The target is ribonuclease VapC, from Alphaproteobacteria.

Target sequence: MYLLDTNIVSADAPAKRRVGPEAFTAWAHERSESLYLSTVTIAEIEAGIARAVRIGATTKAERLRRWLAALEHFYAERILPFGLDEARRAGAILDRARAHDPGFEDIAIAATAAVRGFTVLTANERHFAPLGVQYVNPLKQLPR

Starting nanobody, numbered sequentially rather than by an antibody scheme: EVQLVESGGGLVQAGGSLRLSCVASGINYNLNNMAWYRQPPGNERDWVATINGDDTYYADSVKGRFTVSRDNAKNTLYLQMNSLEPEDTATYYCWDNQRQIWGQGTLVTVSS

Structure prediction before any mutation:
Amino acid sequence: MYLLDTNIVSADAPAKRRVGPEAFTAWAHERSESLYLSTVTIAEIEAGIARAVRIGATTKAERLRRWLAALEHFYAERILPFGLDEARRAGAILDRARAHDPGFEDIAIAATAAVRGFTVLTANERHFAPLGVQYVNPLKQLPR
Amino acid sequence: EVQLVESGGGLVQAGGSLRLSCVASGINYNLNNMAWYRQPPGNERDWVATINGDDTYYADSVKGRFTVSRDNAKNTLYLQMNSLEPEDTATYYCWDNQRQIWGQGTLVTVSS
């Protein structure tokens, strides 16, 4: 079971890839029932849409809205809430990793995964390394 | 059963150097996404360094002084610690992210 970080579901792929977009898409399709999103990821995408509107990037904002609607439809009940159990776990992670000044979005995603024993899929290894949760960069090597 | 065993800890003077080793037991053990943590006396374990593939990441407090590396042929993870300070005093643990297992720890004491 995998919880996807926002940068894995984004249309903008990292420049440094060992796994091509087609291979990742095929892998994700085969395992679609094992792939989950966080409501924190939804919030991050909404923030990106709001920014696009604020700076006048209207075509980008419309594209992102359509894309978000498609994500919500595809994942449906596999979009996990950030509830009380996640909040308690996030507090522990925040304190444990305090010396590394982690972003709360990453802590919340890590907590959501940890509560359920899920692996985080992320291209942002630097952000997750200090959090003490299981993560994989699928753009380097697809999980089995 | 897979086990991680750290060694190389000891007493060292401030400014000194020390190399820690973490040997993984198991046939064809692949050291992928491995980390070092440390637990100072009276504190929680804290992240020090990670190696995954060709990439390395370091806590700000050790960057430039510590180097993580591995030798997959020997199933061994290393931490080279240079310019040691009393604040580096801790029990050092290796961590396998994929398998979610800890080593037993090795004590490093840096005296002023």
């Amino acid at each position: 079971m995998y919880l996807l970080d926002t940068n894995i579901v984004s249309a903008d792929a990292p420049a440094k890839r060992r796994v091509g977009p087609e291979a990742f898409t095929a892998w994700a399709h085969e395992r679609s029932e094992s792939l989950y999103l966080s409501t924190v990821t939804i919030a991050e995408i909404e923030a990106g849409i709001a920014r696009a509107v604020r700076i006048g990037a209207t075509t980008k904002a419309e594209r992102l809205r359509r894309w978000l609607a498609a994500l919500e439809h595809f994942y449906a009940e596999r979009i996990l809430p950030f509830g009380l159990d996640e909040a308690r776990r996030a507090g522990a992670i925040l304190d444990r990793a305090r010396a590394h000044d982690p972003g709360f979005e990453d802590i919340a995603i890590a907590a959501t995964a940890a509560v359920r024993g899920f692996t985080v899929l992320t291209a942002n290894e630097r952000h997750f390394a200090p959090l003490g949760v299981q993560y994989v960069n699928p753009l380097k090597q697809l999980p089995r | 059963e897979v086990q991680l065993v750290e060694s190389g800890g000891g007493l060292v003077q401030a400014g000194g150097s020390l190399r820690l080793s973490c040997v993984a037991s198991g046939i064809n053990y692949n050291l992928n996404n491995m980390a070092w943590y440390r637990q100072p006396p009276g504190n929680e374990r804290d992240w020090v360094a990670t190696i995954n593939g060709d990439d390395t990441y370091y806590a700000d407090s050790v960057k430039g002084r510590f180097t993580v590396s591995r030798d997959n042929a020997k199933n061994t993870l290393y931490l080279q610690m240079n310019s040691l300070e009393p604040e580096d005093t801790a029990t050092y643990y290796c961590w396998d992210n994929q398998r979610q297992i800890w080593g037993q720890g090795t004590l490093v004491t840096v005296s002023s």

Every structure and outcome here is computed, so each verdict reflects a predicted interface and not a measured affinity.

## Candidate 1: D55S/Q100D

We begin with D55S/Q100D, and the modelled interface improves. In the binder's CDR2, D55 forms salt bridges with target K16 and K140, but it also sits near the negative E125. Serine gives up the bridges, removes that repulsion and hydrogen bonds to K140. In CDR3, D100 rests against target Q134, as the glutamine did.

Elsewhere, binder Y37 gains a hydrogen bond to the backbone of target G132, and binder W95 settles against G132 and V133, while binder D54 loses its salt bridge to target R18. We cannot divide the credit between the edits. Both enter the parent sequence, our running best.

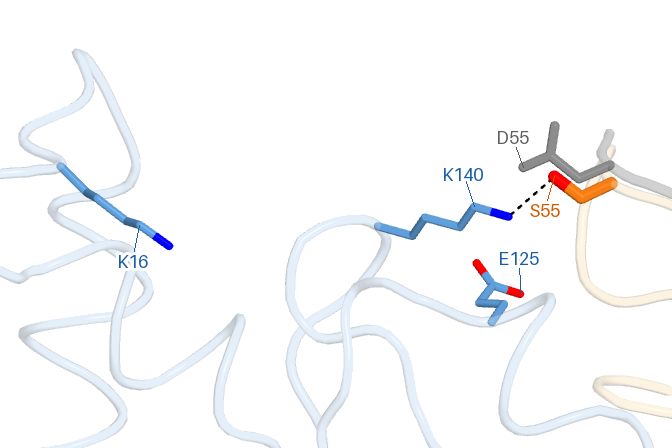
D55S near target K16, E125 and K140, with the old side chain in gray, the new one in orange and target residues in blue. Throughout, dashed lines are the polar contacts of just the one model drawn; some don't hold up in repeat predictions, and the text doesn't count them.

## Candidate 2: N52W

With N52W, in CDR2, the modelled interface improves. The asparagine offers a hydrogen bond to target E125. Tryptophan keeps that bond and spreads its rings against target E125, V136, N137 and K140, and covering this surface probably explains the gain. Hydrogen bonds also appear from binder N32 to target Q141 and from binder Y57 to E125. We carry W52 forward.

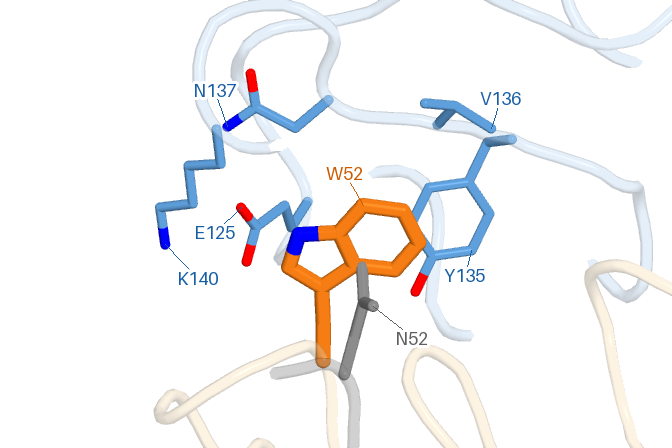
N52W beside target E125, Y135, V136, N137 and K140.

## Candidate 3: Y57F/W95I

Next comes Y57F/W95I, and the modelled interface deteriorates sharply. The binder cannot be placed reliably, so we reason from the parent sequence. There, binder Y57 lies against target E125 and R126 and hydrogen bonds to E125, while binder W95 covers target G132 and V133. Phenylalanine lacks the hydroxyl and isoleucine lacks the broad ring, and either loss could matter. Neither edit is kept.

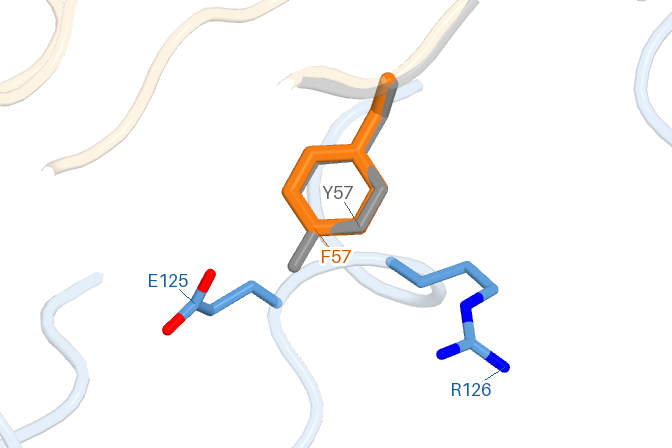
Y57F laid onto the parent's pose, with target E125 and R126.

## Candidate 4: N32K/W52N/Q98L

Under N32K/W52N/Q98L, the modelled interface deteriorates greatly. Binder K32 still hydrogen bonds to target Q141, and binder L98 keeps its backbone bond to target Q134. Position 52, however, retains only its bond to target E125. Binder Y57 loses its own bond to E125, and binder W95 trades target G132 for Q134, while binder T50 leaves target A129. Undoing the helpful tryptophan is a likely contributor, though the other edits may add to the damage.

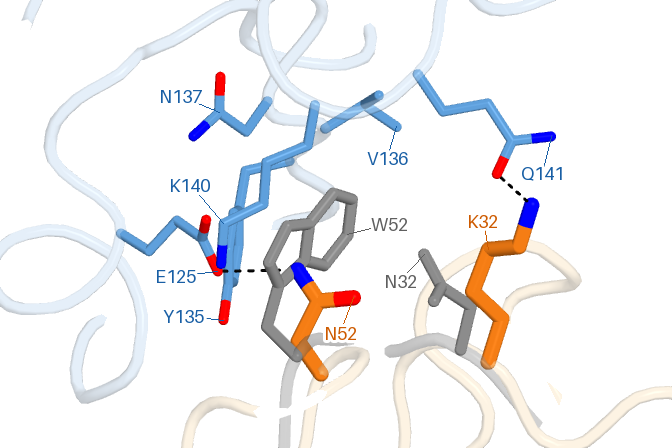
W52N and N32K, with target E125, Y135, V136, N137, K140 and Q141.

## Candidate 5: N33F/N97Q

Now take N33F/N97Q. The modelled interface deteriorates severely, leaving no trustworthy arrangement of the complex. In the parent sequence, N33 of CDR1 hydrogen bonds to the backbone of target Y135, and N97 of CDR3 to the backbone of target V133 and Y135. Such bonds need precise distances and angles. A phenylalanine side chain cannot make them and glutamine is one carbon longer, so both edits are plausible causes.

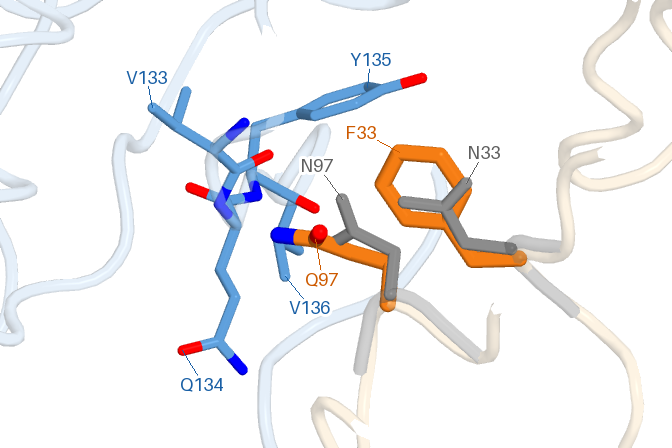
N97Q and N33F superimposed on the parent's pose, beside target V133, Q134, Y135 and V136.

## Candidate 6: N32Y

N32Y leaves the modelled interface essentially unchanged. This CDR1 position exchanges a hydrogen bond to target Q141 for packing against the same residue, and the two interactions appear to be worth about the same. The parent sequence keeps N32.

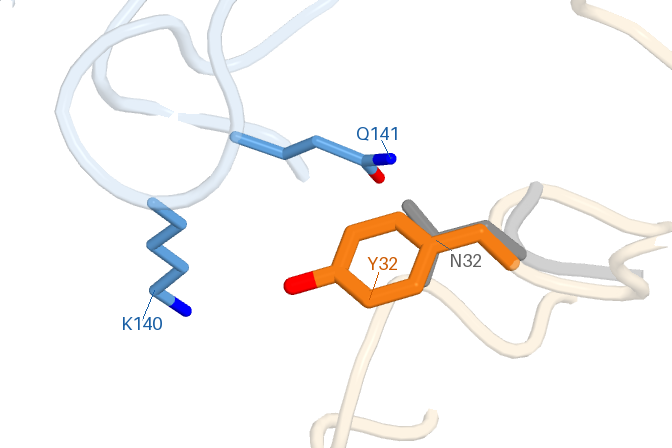
N32Y next to target K140 and Q141.

## Candidate 7: T50N

The edit is T50N, in CDR2, and the modelled interface deteriorates markedly. Threonine sits against target A129. Asparagine preserves that contact and even adds a hydrogen bond to target Y135, so the contacts do not explain the result. Perhaps taking an amide out of water costs more here than the new bond repays. We stay with T50.

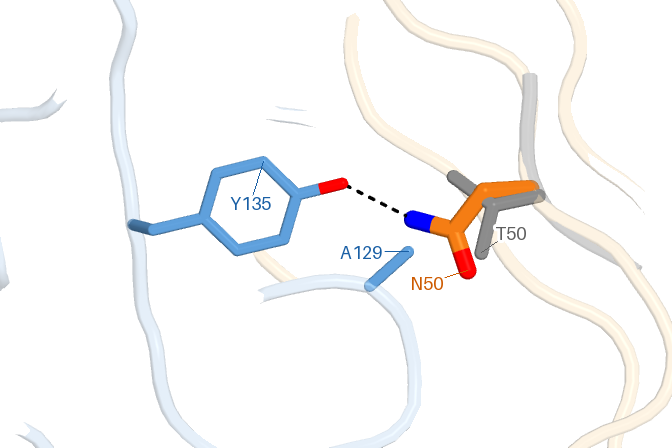
T50N with target A129 and Y135.

## Candidate 8: W52D/R99S

With W52D/R99S, the modelled interface deteriorates. Aspartate loses the tryptophan's packing and brings a negative charge close to target E125. The hydrogen bonds from binder S55 to target K140 and from binder Y57 to E125 disappear, and binder N33 bonds to the side chain of target Y135 instead of its backbone. Binder position 99 only grazes target Q134, before and after. The contacts point toward W52D, although this pair does not isolate it.

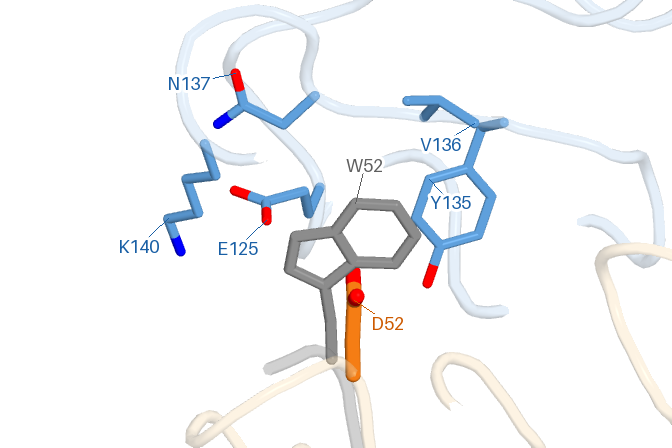
W52D among target E125, Y135, V136, N137 and K140.

## Candidate 9: W95V

When we try W95V, the modelled interface deteriorates drastically, and the binder's placement becomes uncertain. Valine is hydrophobic, but probably too short to reach target G132 and V133 as tryptophan does. Glycine has no side chain, so it exposes a patch of backbone well suited to a flat ring. The same reasoning fits the earlier candidate containing W95I.

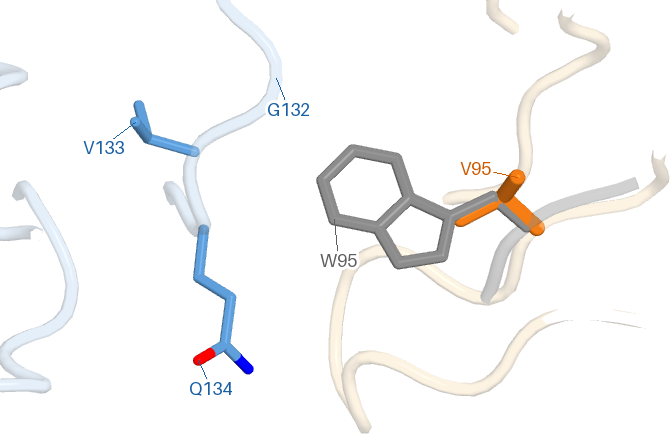
W95V overlaid on the parent's pose, near target G132, V133 and Q134.

## Candidate 10: D100G

D100G makes the modelled interface deteriorate steeply. Aspartate leans on target Q134, whereas glycine hardly reaches it. Binder W95 also comes away from target G132 and V133, and binder N97 loses its bond to the V133 backbone. New contacts from binder Y37 to target A129 and G132 do not compensate. Glycine's flexibility may loosen CDR3 as a whole.

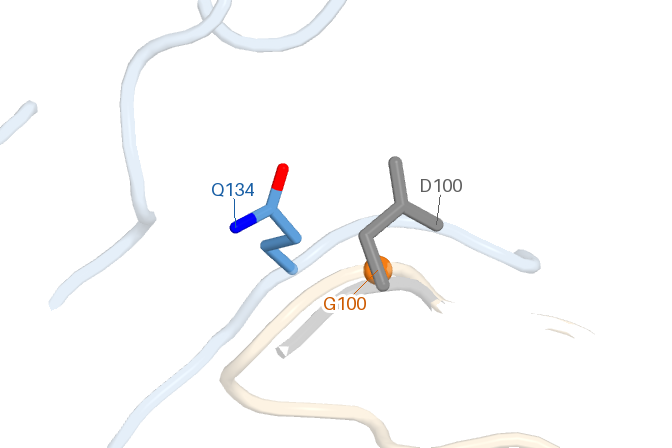
D100G beside target Q134.

## Candidate 11: N97S/D100S

For N97S/D100S, the modelled interface deteriorates by a wide margin, with no dependable structure to inspect. The amide of binder N97 can both donate and accept hydrogen bonds along the backbone of target V133 and Y135, an arrangement that a short serine is unlikely to reproduce. Binder S100 may also offer target Q134 less surface. We cannot separate these effects.

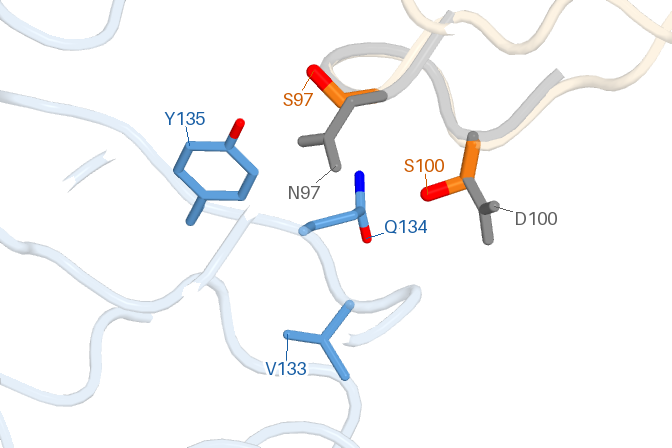
N97S and D100S placed on the parent's pose, with target V133, Q134 and Y135.

## Candidate 12: N33I/Y57T/R99K

Here we have N33I/Y57T/R99K, and the modelled interface deteriorates heavily. No reliable binding geometry emerges. Judging from the parent sequence, isoleucine removes the amide that bonds to the backbone of target Y135, and threonine removes the ring lying against target E125 and R126. R99K preserves the charge, but we cannot assume it is harmless.

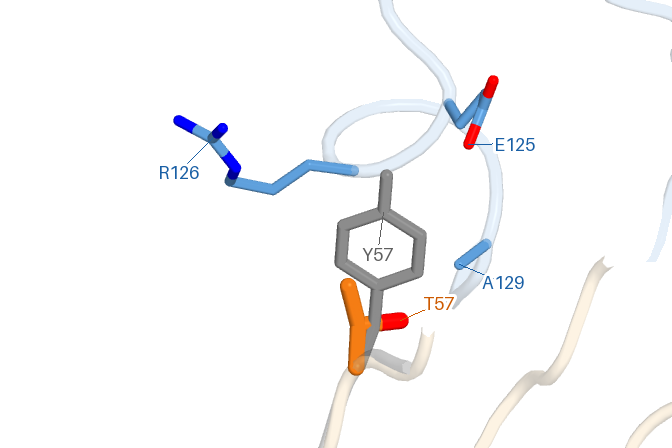
Y57T laid onto the parent's pose, beside target E125, R126 and A129.

## Candidate 13: S55V/R99K

S55V/R99K follows, and the modelled interface deteriorates sharply, with the binder's position left in doubt. Valine cannot replace the serine's hydrogen bond to target K140, and it puts a branched, nonpolar group in charged surroundings. Binder R99 has only a glancing contact with target Q134. These contacts hardly account for so large a change, and either edit could be responsible.

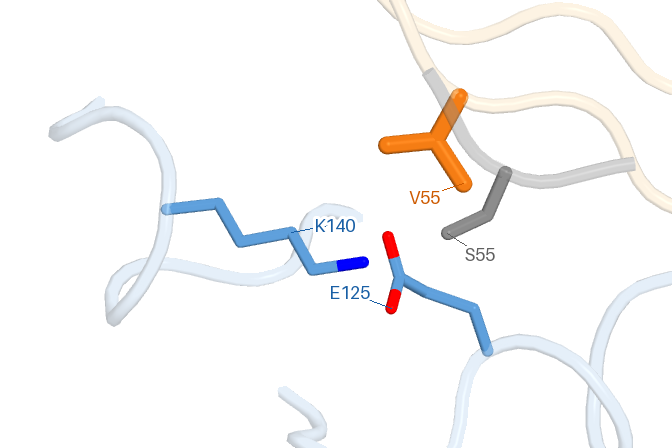
S55V near target E125 and K140.

## Candidate 14: N33K

With N33K alone, the modelled interface deteriorates severely, and the prediction settles on no convincing complex. Lysine can donate hydrogen bonds, but it is long and charged, and probably fits poorly where asparagine meets the backbone of target Y135. Unlike the earlier combinations, this candidate shows that binder position 33 is sensitive in its own right.

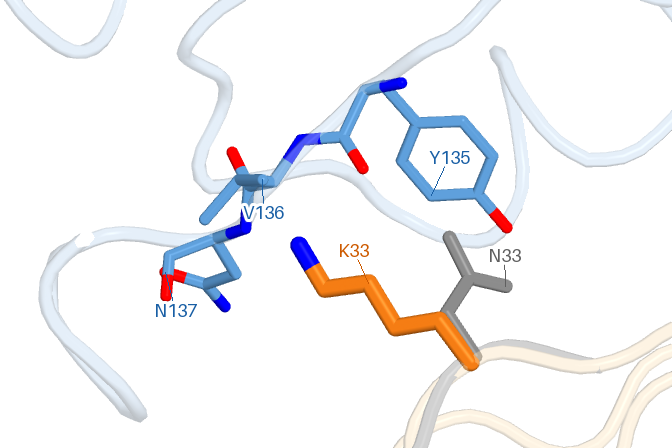
N33K superimposed on the parent's pose, with target Y135, V136 and N137.

## Candidate 15: R99Y

Consider R99Y, in CDR3. The modelled interface deteriorates greatly, and the binder has no well-defined placement. Since the arginine scarcely meets target Q134, direct contacts give us no explanation. It might support the loop's shape or charge balance, but that is conjecture.

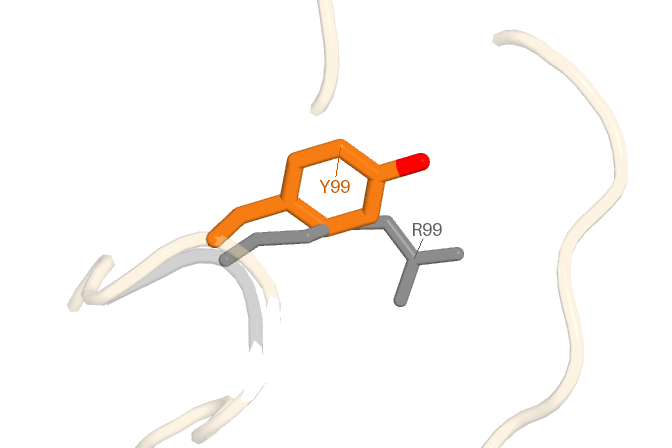
R99Y overlaid on the parent's pose, with no target residue close enough to draw.

## Candidate 16: T50K/D100F

After T50K/D100F, the modelled interface deteriorates drastically, and the new contacts cannot be read with confidence. Both edits put a large side chain where a compact one meets the target, at A129 for binder T50 and at Q134 for binder D100. Crowding or altered charge could be at work at either site. The parent sequence is still candidate 2.

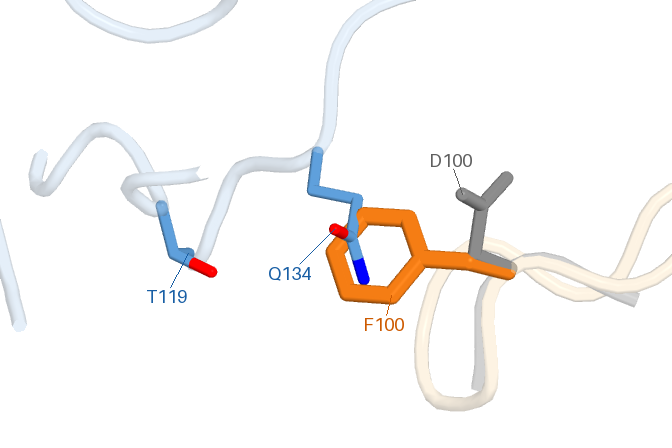
D100F placed on the parent's pose, near target T119 and Q134.

## Candidate 17: N32Y/W52Y/S55N

We turn to N32Y/W52Y/S55N, and the modelled interface improves. Binder Y32 rests against target Q141 in place of the hydrogen bond. Binder Y52 gives up the tryptophan's bond to target E125 and its packing against V136 and K140. It lies against target E125, Y135 and N137, and hydrogen bonds to the N137 backbone. Binder N55 loses the serine's bond to K140 and only brushes E125 and K140.

N32Y was neutral alone and N55 makes little contact, so Y52 is a reasonable guess for the gain, but no candidate isolates it. All three edits join the parent sequence.

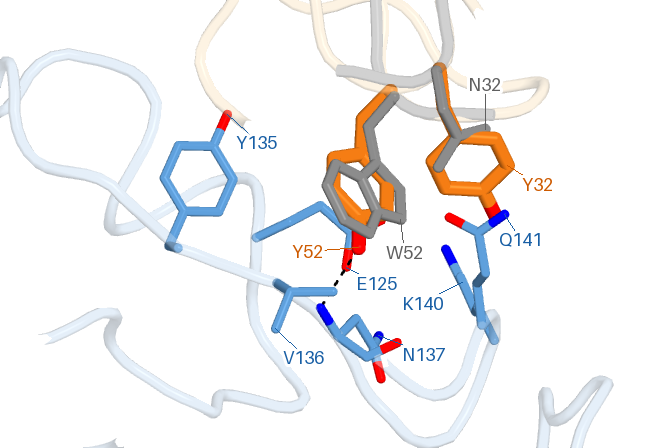
W52Y and N32Y, with target E125, Y135, V136, N137, K140 and Q141.

## Candidate 18: Y32K/N97Q/Q98I

With Y32K/N97Q/Q98I, the modelled interface deteriorates markedly. Binder K32 barely reaches target Q141. Binder Q97 still bonds to the backbone of target Y135, but loses the bond to target V133 and the packing against target Q134. Binder I98 preserves its main-chain bond to Q134. Meanwhile, binder N33 lets go of the Y135 backbone and binder D100 slips off Q134. The longer glutamine may disturb this network, though the other edits could share the blame. None is kept.

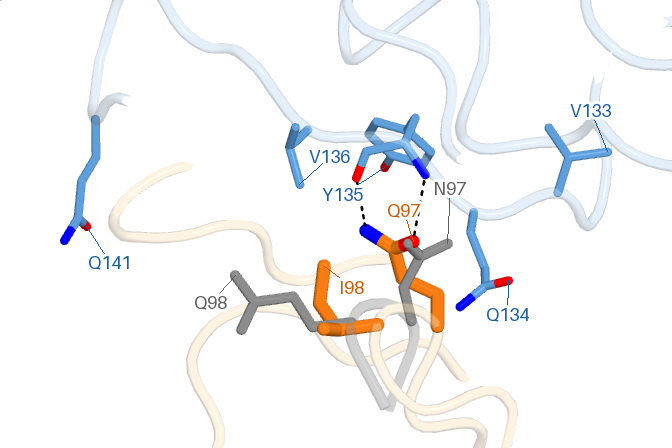
N97Q and Q98I beside target V133, Q134, Y135, V136 and Q141.

## The resulting design

The best design overall is candidate 17, which differs from the start by N32Y/N52Y/D55N/Q100D. Its modelled interface improves greatly on the starting one and is predicted with confidence.

Final sequence: EVQLVESGGGLVQAGGSLRLSCVASGINYNLYNMAWYRQPPGNERDWVATIYGDNTYYADSVKGRFTVSRDNAKNTLYLQMNSLEPEDTATYYCWDNQRDIWGQGTLVTVSS

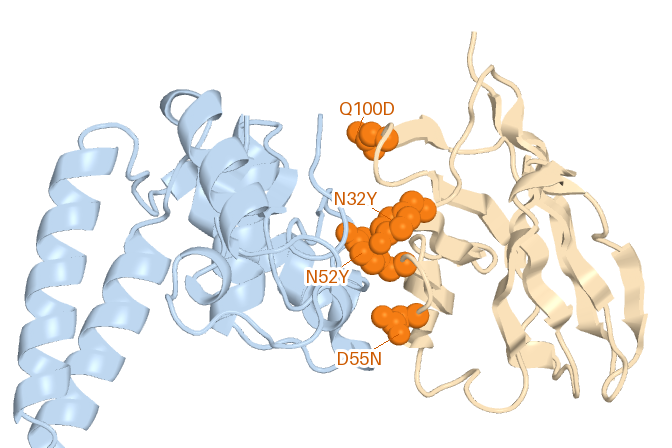
The whole final complex, with the target in pale blue, the binder in pale orange and side chains that differ from the start as orange spheres.

So what does this target want? The predictions favor a binder that follows the target loop from G132 to N137 and hydrogen bonds to its backbone. Asparagines at binder positions 33 and 97 do this, helped by framework Y37. Binder W95 provides a broad ring over target G132 and V133, while binder D100 and the backbone of Q98 engage target Q134.

Around that core, the predictions favor an aromatic residue that can hydrogen bond at binder position 52, tyrosine at 57 against target E125 and R126, and a compact threonine at 50 against target A129. Position 32 accepts asparagine or tyrosine, and the leading designs have a small, neutral, polar residue at 55. Framework D46 and W47 both meet target H100, although no edit tests them.

The predictions argue against negative charge near target E125, replacing the asparagines at binder positions 33 and 97, shrinking W95, and putting glycine at 100. They also favor leaving T50 and R99 alone: an added hydrogen bond need not improve the modelled interface, and a residue that hardly touches the target may still matter.